The target is a CHRD domain-containing protein from Entotheonella, possibly a single domain of it: MSVPDIGGTWILYGKPQQEGQTGSGQVEVTIRQHGTDLTGHMVQKIDPWTQAPPADPEATRASLIGRIYVSETQPATLIEIVRLNEQNDFKAIFTGIVSPDSREINGHVVNSRGNLGSIRMEKAT

The starting binder is a nanobody, numbered sequentially along its chain: QVQLVESGGALVQPGGSLRLSCAASGFDLRLYYLRWYRQAPGKEREWVAGMLSVSDSTSYEDSVKGRFTISRDDARNTVYLQMNSLKPEDTAVYYCNVRGYESYWGQGTQVTVSS

Modelled complex:
Amino acid sequence: MSVPDIGGTWILYGKPQQEGQTGSGQVEVTIRQHGTDLTGHMVQKIDPWTQAPPADPEATRASLIGRIYVSETQPATLIEIVRLNEQNDFKAIFTGIVSPDSREINGHVVNSRGNLGSIRMEKAT
Amino acid sequence: QVQLVESGGALVQPGGSLRLSCAASGFDLRLYYLRWYRQAPGKEREWVAGMLSVSDSTSYEDSVKGRFTISRDDARNTVYLQMNSLKPEDTAVYYCNVRGYESYWGQGTQVTVSS
Repeated sequence: MSVPDIGGTWILYGKPQQEGQTGSGQVEVTIRQHGTDLTGHMVQKIDPWTQAPPADPEATRASLIGRIYVSETQPATLIEIVRLNEQNDFKAIFTGIVSPDSREINGHVVNSRGNLGSIRMEKAT
Repeated sequence: QVQLVESGGALVQPGGSLRLSCAASGFDLRLYYLRWYRQAPGKEREWVAGMLSVSDSTSYEDSVKGRFTISRDDARNTVYLQMNSLKPEDTAVYYCNVRGYESYWGQGTQVTVSS
């Protein structure tokens, strides 16, 4: 029941909730960890809604804040991350479950444009 | 619907070269993280090389750095692994992996390096 080490570089894959959508969303995520507190940065590489790189990559640069929740009695580790874009008011909330080996996170996203999606994160090697 | 077909595996002598190909159908490789893995007999599948879909960013396992090069041809929707200075320890089945929200795998192509 120790706090997992999830610091480092991750790739987040996003899939919009709409049926028939391909899961082509892609975000580079850098996590810095202090105990259960998380900070870091995000860079959108592929926008899942347009299925293309962002027209202005600098407009999609974001910081993150987040937290890990560890259960004393269950083998589940929850993560919550808030994405805060640097150049606009866009926000997103990611929630997920950290895998036992701390190399995957699976969950969901909701954003300030009203979009919903599924996410999977993979620790970069 | 979605298929990955590896080819190019062969028997070569130590010091030789091979180019592996992975042809994709059913989706556009430019939208995904492209990777090669290998699995030697009796071992777990291990990561070899990766290429982020929209950048020049490539990465390699330490034992193959400077010898292997991942690349892609967008017109043919194909990813490649150029393998130079092959060693007996490179003997394995090589798998193409295309990663987005889902993970897609080919069936593998055998590379054998033996004198």

All structures and binding effects described here are computed predictions rather than laboratory measurements.

## Variant 1: R30S+S53Q+G100W

Binder Arg30 (CDR1) grazes target Ile46, Ser53 (CDR2) packs against it, and Gly100 (CDR3) brushes target Tyr13 and Gly23. Following these changes, the binder is predicted to bind about as strongly as before, so the starting design remains the baseline.

The pose shifts. Ser30 gains a backbone hydrogen bond to target Lys45, Gln53 bonds with target Gln26, Glu28 and Lys45, and Trp100 packs against target Tyr13, Pro16 and Thr22. Lost packing at binder Leu31 and Val54 may offset these gains.

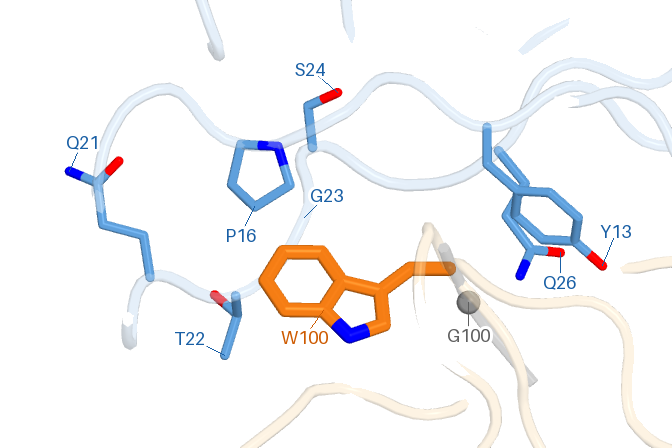
G100W, with the old residue gray, the new orange, and target residues including Tyr13, Pro16 and Thr22 blue. These views use one predicted model apiece and draw its polar contacts as dashes; a bond that most other predictions lack is treated as absent in the text.

## Variant 2: L31Y+Y101F+E102D

Binder Leu31 (CDR1) rests against target Ser24, Ile46 and Gln51. In CDR3, Tyr101 packs against target Tyr13, Lys15, Gly23 and Ser118 through Arg120, while Glu102 forms a salt bridge with Arg120. Relative to the baseline, this variant probably binds far worse.

No reliable pose emerges. Extra bulk at 31, a missing hydroxyl at 101 or a shorter acid at 102 could each contribute.

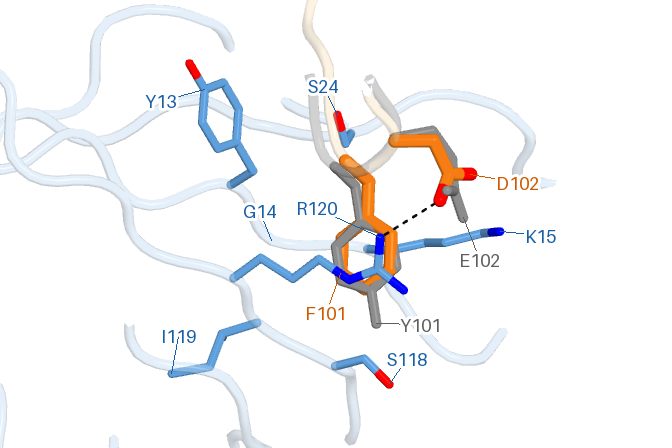
Y101F+E102D beside target Tyr13, Lys15 and Arg120.

## Variant 3: L52S

Binder Leu52 (CDR2) only skims target Ile11, Gln26 and Glu28. With serine in place, the binder appears to fall far short of the baseline in predicted binding.

Its placement becomes uncertain. Such light contacts do not explain the loss; leucine may support the loop's shape.

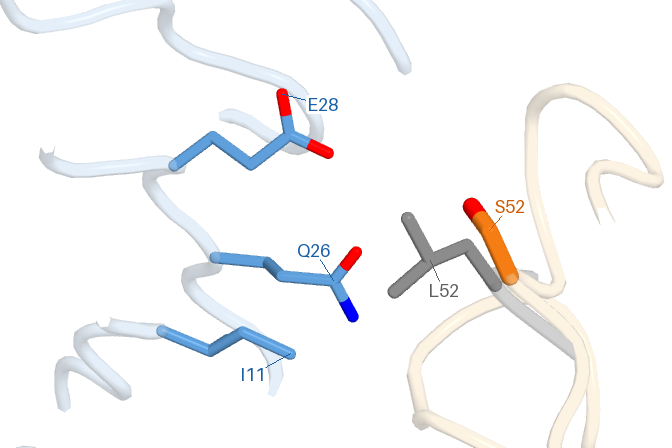
L52S, laid onto the baseline pose, near target Ile11, Gln26 and Glu28.

## Variant 4: L31Y+Y33F+Y101F

Binder Tyr33 (CDR1) and Tyr101 both lean on target Tyr13, and Leu31 on target Ile46. From what the model says, these changes likely diminish binding greatly.

The complex is not confidently placed. L31Y+Y101F recurs from variant 2, making that pair suspect, though Y33F may also matter.

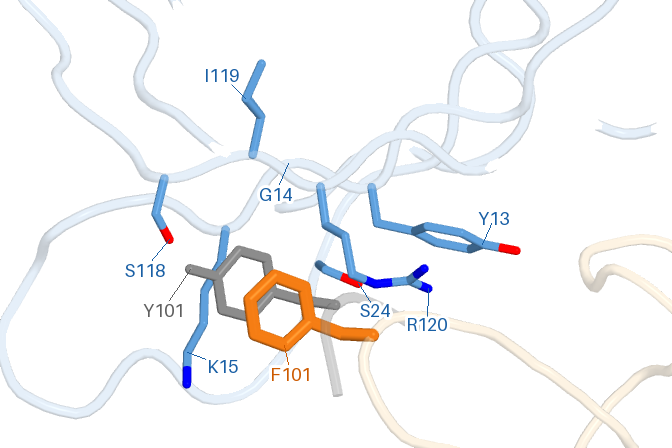
Y101F beside target Tyr13 and Ser118 through Arg120.

## Variant 5: L52A+Y101S+E102L

Binder Leu52 lies near target Ile11, while Tyr101 and Glu102 both engage target Arg120. Predicted binding by this variant trails the baseline by a wide margin.

No dependable pose results. Losing an aromatic ring, a charge partner and leucine's bulk together leaves several plausible causes.

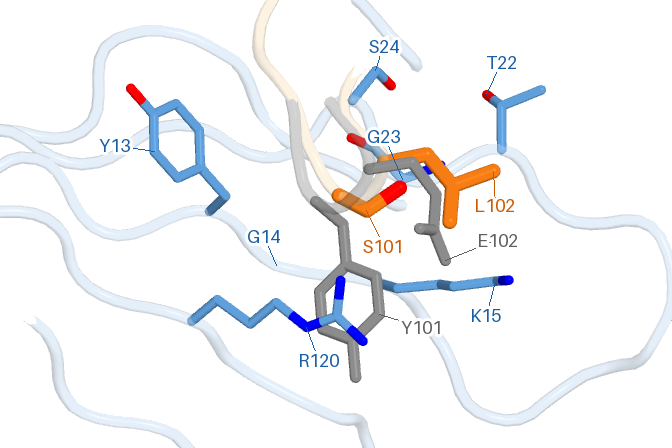
Y101S+E102L, laid onto the baseline pose, near target Tyr13 and Arg120.

## Variant 6: L31S

Consider shrinking binder Leu31, which touches target Ser24, Ile46 and Gln51, to serine. In the model, this tends to worsen binding sharply.

Ser31 hydrogen-bonds to Gln51 but leaves Ser24 and Ile46, and binder Tyr101 loses its hold on target Gly23. The polar bond apparently cannot replace nonpolar packing against Ile46.

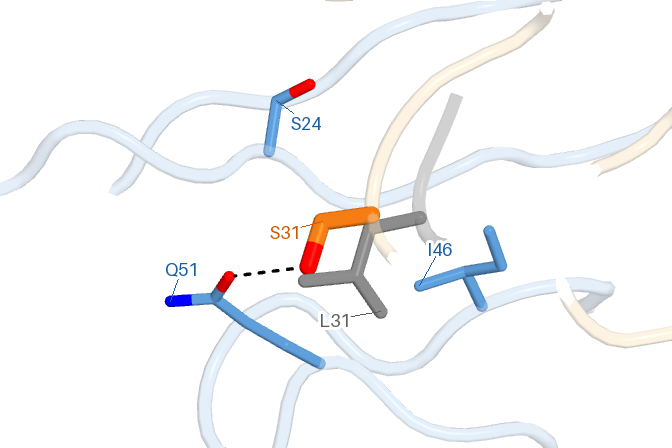
L31S with target Ser24, Ile46 and Gln51.

## Variant 7: L52Q+S53K+Y101V

Binder Leu52 skims target Glu28, Ser53 meets target Ile46, and Tyr101 lies against target Tyr13. Following these changes, the binder is expected to bind much more weakly.

The pose is unresolved. Valine cannot cover a ring's area, and lysine could be repelled by target Lys45, but no change is isolated.

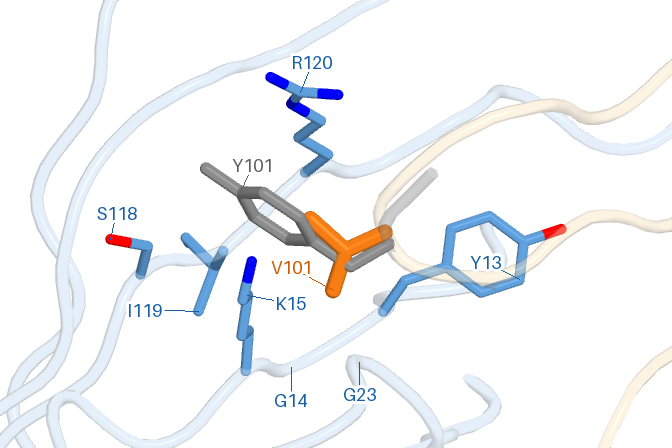
Y101V, laid onto the baseline pose, near target Tyr13, Lys15 and Arg120.

## Variant 8: L31Y+Y32F+Y101F

Binder Leu31 and Tyr32 (CDR1) both contact target Ser24, and Tyr101 contacts neighboring Gly23. Relative to the baseline, modelled binding is probably far worse.

Again there is no trustworthy pose. L31Y+Y101F has fared poorly with different companions, but either member could be responsible.

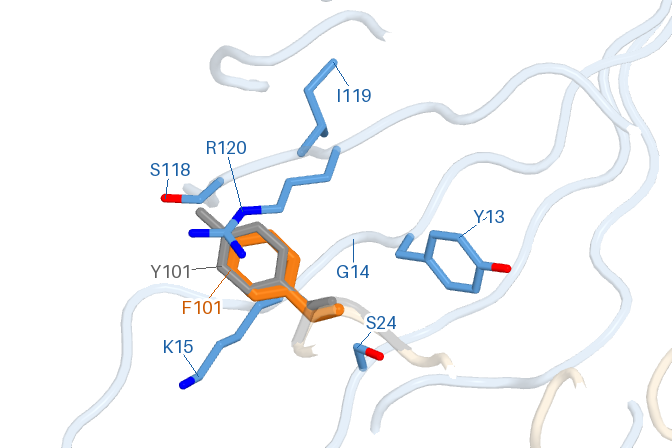
Y101F among target Tyr13, Lys15 and Arg120.

## Variant 9: Y32F+L52G+V54T

Binder Tyr32 touches target Ser24, Leu52 grazes target Ile11, and Val54 (CDR2) packs against target Ile46 and Pro53. With these changes in place, the modelled binder appears to underperform the baseline badly.

Its position is uncertain. Replacing Leu52 already proved costly alone, so the result says little about the other changes.

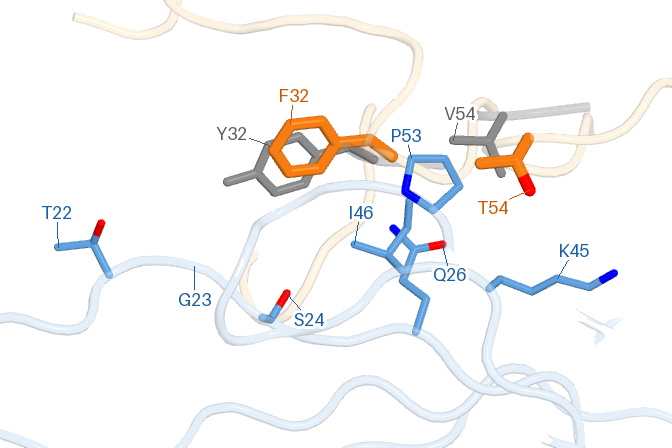
V54T+Y32F near target Ser24, Ile46 and Pro53.

## Variant 10: S53Q+G100W+Y101W

Binder Ser53 touches target Ile46, Gly100 brushes target Tyr13, and Tyr101 spans target Tyr13, Gly23 and Arg120. From what the model says, these changes likely enhance binding, and this variant becomes the baseline.

In a shifted pose, Gln53 hydrogen-bonds with target Gln26 and Glu28. Trp100 packs against target Thr22 and bonds to the Gln21 backbone. Trp101 gives up target Gly23 but adds Gly14 and Pro16, suggesting that a broader ring suits this patch. Binder Leu31 and Tyr32 also gain bonds to the target backbone. The credit belongs to the combination.

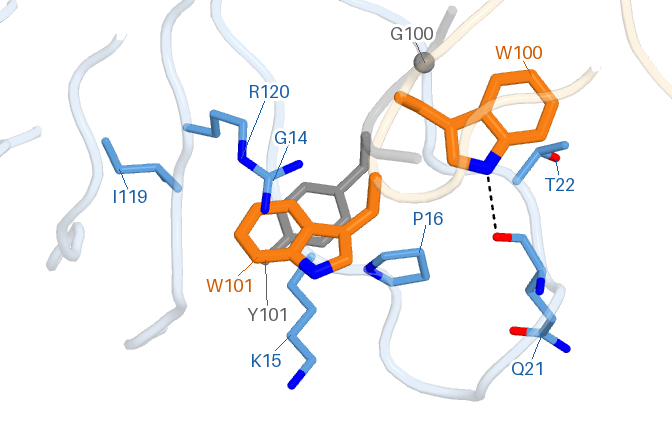
Y101W+G100W with target Gly14, Pro16, Thr22 and Arg120.

## Variant 11: Q53Y

Binder Gln53 bonds to the backbone of target Gln26 and lies against Glu28. Predicted binding by the Q53Y variant falls well behind the baseline.

No convincing pose remains. A rigid ring may fit poorly where a flexible amide reaches the target backbone.

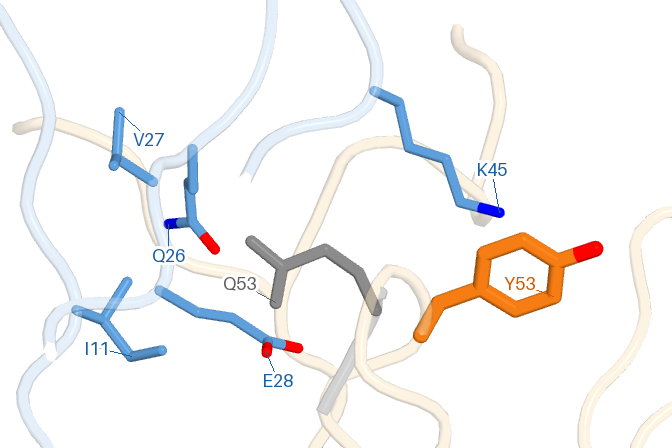
Q53Y, laid onto the baseline pose, near target Gln26, Glu28 and Lys45.

## Variant 12: L31Y+Y33H+W101F

Binder Leu31 now packs against target Lys45 and Ile46, Tyr33 contacts target Ile11 and bonds to the Ala124 backbone, and Trp101 covers target Tyr13 through Pro16. Consider replacing them together, which tends to worsen predicted binding severely.

The pose is unreliable. Tyr31 with Phe101 reappears, and histidine may be too short to reach Ala124.

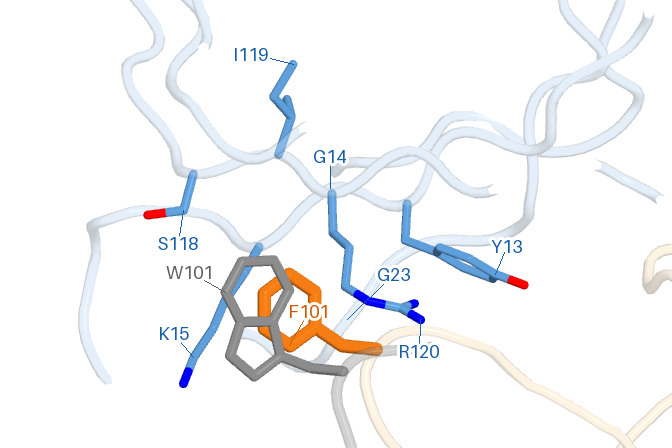
W101F beside target Tyr13, Gly14, Lys15 and Arg120.

## Variant 13: Y32F+W100G+W101F

Binder Tyr32 and Trp100 bond to the target backbone at Gly23 and Gln21, respectively, and Trp101 packs against target Pro16 and Arg120. Following these changes, the binder is predicted to bind far more weakly.

It cannot be placed with confidence. Removing the hydroxyl, the indole donor and much aromatic surface plausibly loosens its grip.

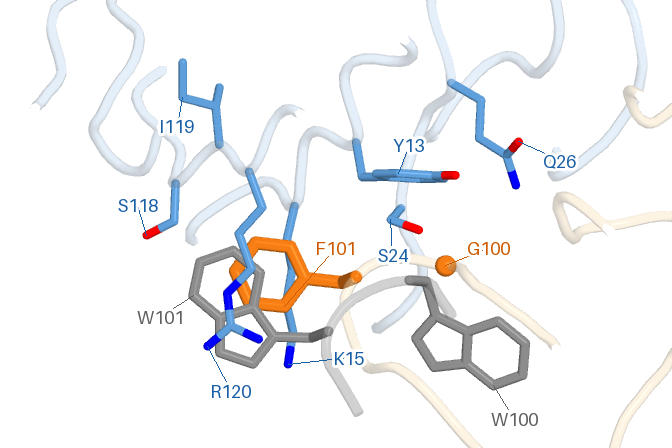
W101F+W100G near target Tyr13, Lys15 and Arg120.

## Variant 14: R30S

Binder Arg30 makes only glancing contact with target Lys45. Relative to the baseline, R30S probably binds better in the model, and it is carried forward.

Ser30 gains a backbone hydrogen bond to Lys45, although binder Trp100 loses its bond to target Gln21. Removing a positive charge beside lysine likely eases repulsion. This design differs from variant 1 only by Y101W, so Trp101 appears beneficial in this setting.

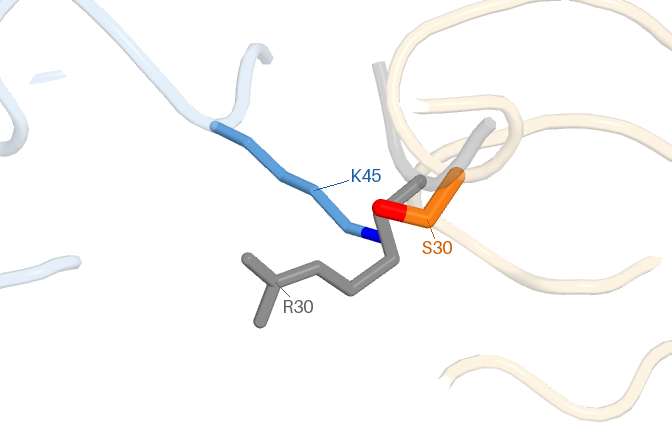
R30S beside target Lys45.

## Variant 15: Y32S

Binder Tyr32 packs against target Gly25 and Gln26 and bonds to the Gly23 backbone. With serine in place, the binder appears to lag far behind the baseline in predicted binding.

No clear pose emerges. Serine keeps a hydroxyl but presumably lacks both the reach and the flat face that suit this glycine-rich loop.

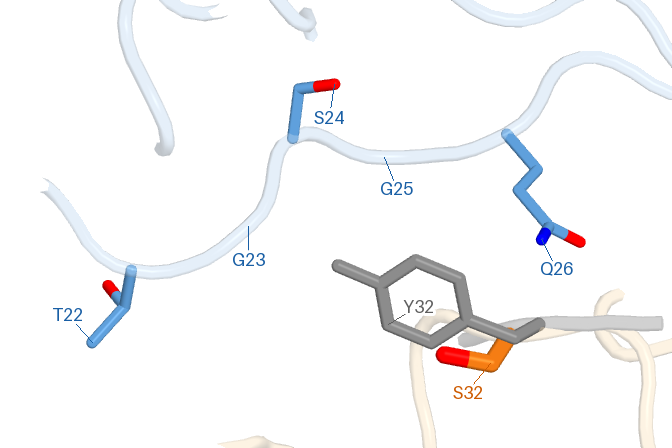
Y32S beside target Thr22 through Gln26.

## Variant 16: R35L+S55G+Y104I

Binder Arg35 (CDR1) forms a salt bridge with target Glu122, Ser55 (CDR2) hydrogen-bonds to target Glu28, and Tyr104 (CDR3) brushes target Gly20. From what the model says, these changes likely cut binding substantially.

The placement is doubtful. Losing side-chain partners for the glutamates is a plausible cause, though untested separately.

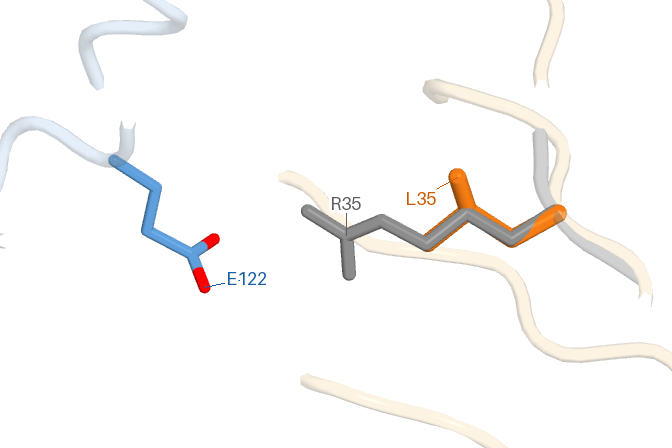
R35L, laid onto the baseline pose, near target Glu122.

## What the target wants

The best design is variant 14, carrying R30S+S53Q+G100W+Y101W: QVQLVESGGALVQPGGSLRLSCAASGFDLSLYYLRWYRQAPGKEREWVAGMLQVSDSTSYEDSVKGRFTISRDDARNTVYLQMNSLKPEDTAVYYCNVRWWESYWGQGTQVTVSS

It is predicted to bind far better than the starting design, with moderate confidence in its interface.

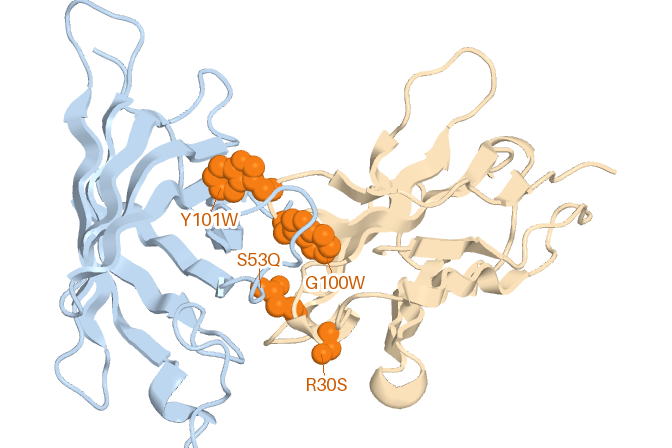
The final complex, with the target pale blue, the binder pale orange and the changed side chains as orange spheres.

The predictions favor a broad aromatic at binder position 101, with tryptophan covering target Tyr13 through Pro16 and Ser118 through Arg120. They favor a small, neutral residue at 30 beside target Lys45, leucine at 31 against target Ile46, and tyrosine at 32 along target Gly23 through Gln26. Leu52 is worth keeping beside target Ile11, and Gln53 supplies a flexible amide for the target's Gln26 backbone.

Support is less direct for binder Trp100 on target Thr22, Tyr33 by target Ala124, Val54 and Ser55 at target Glu28, and the salt bridges from binder Arg35 and Arg99 to target Glu122.

The predictions argue against serine at binder positions 31, 32 or 52, tyrosine at 53, a positive charge at 30, and pairing Tyr31 with Phe101.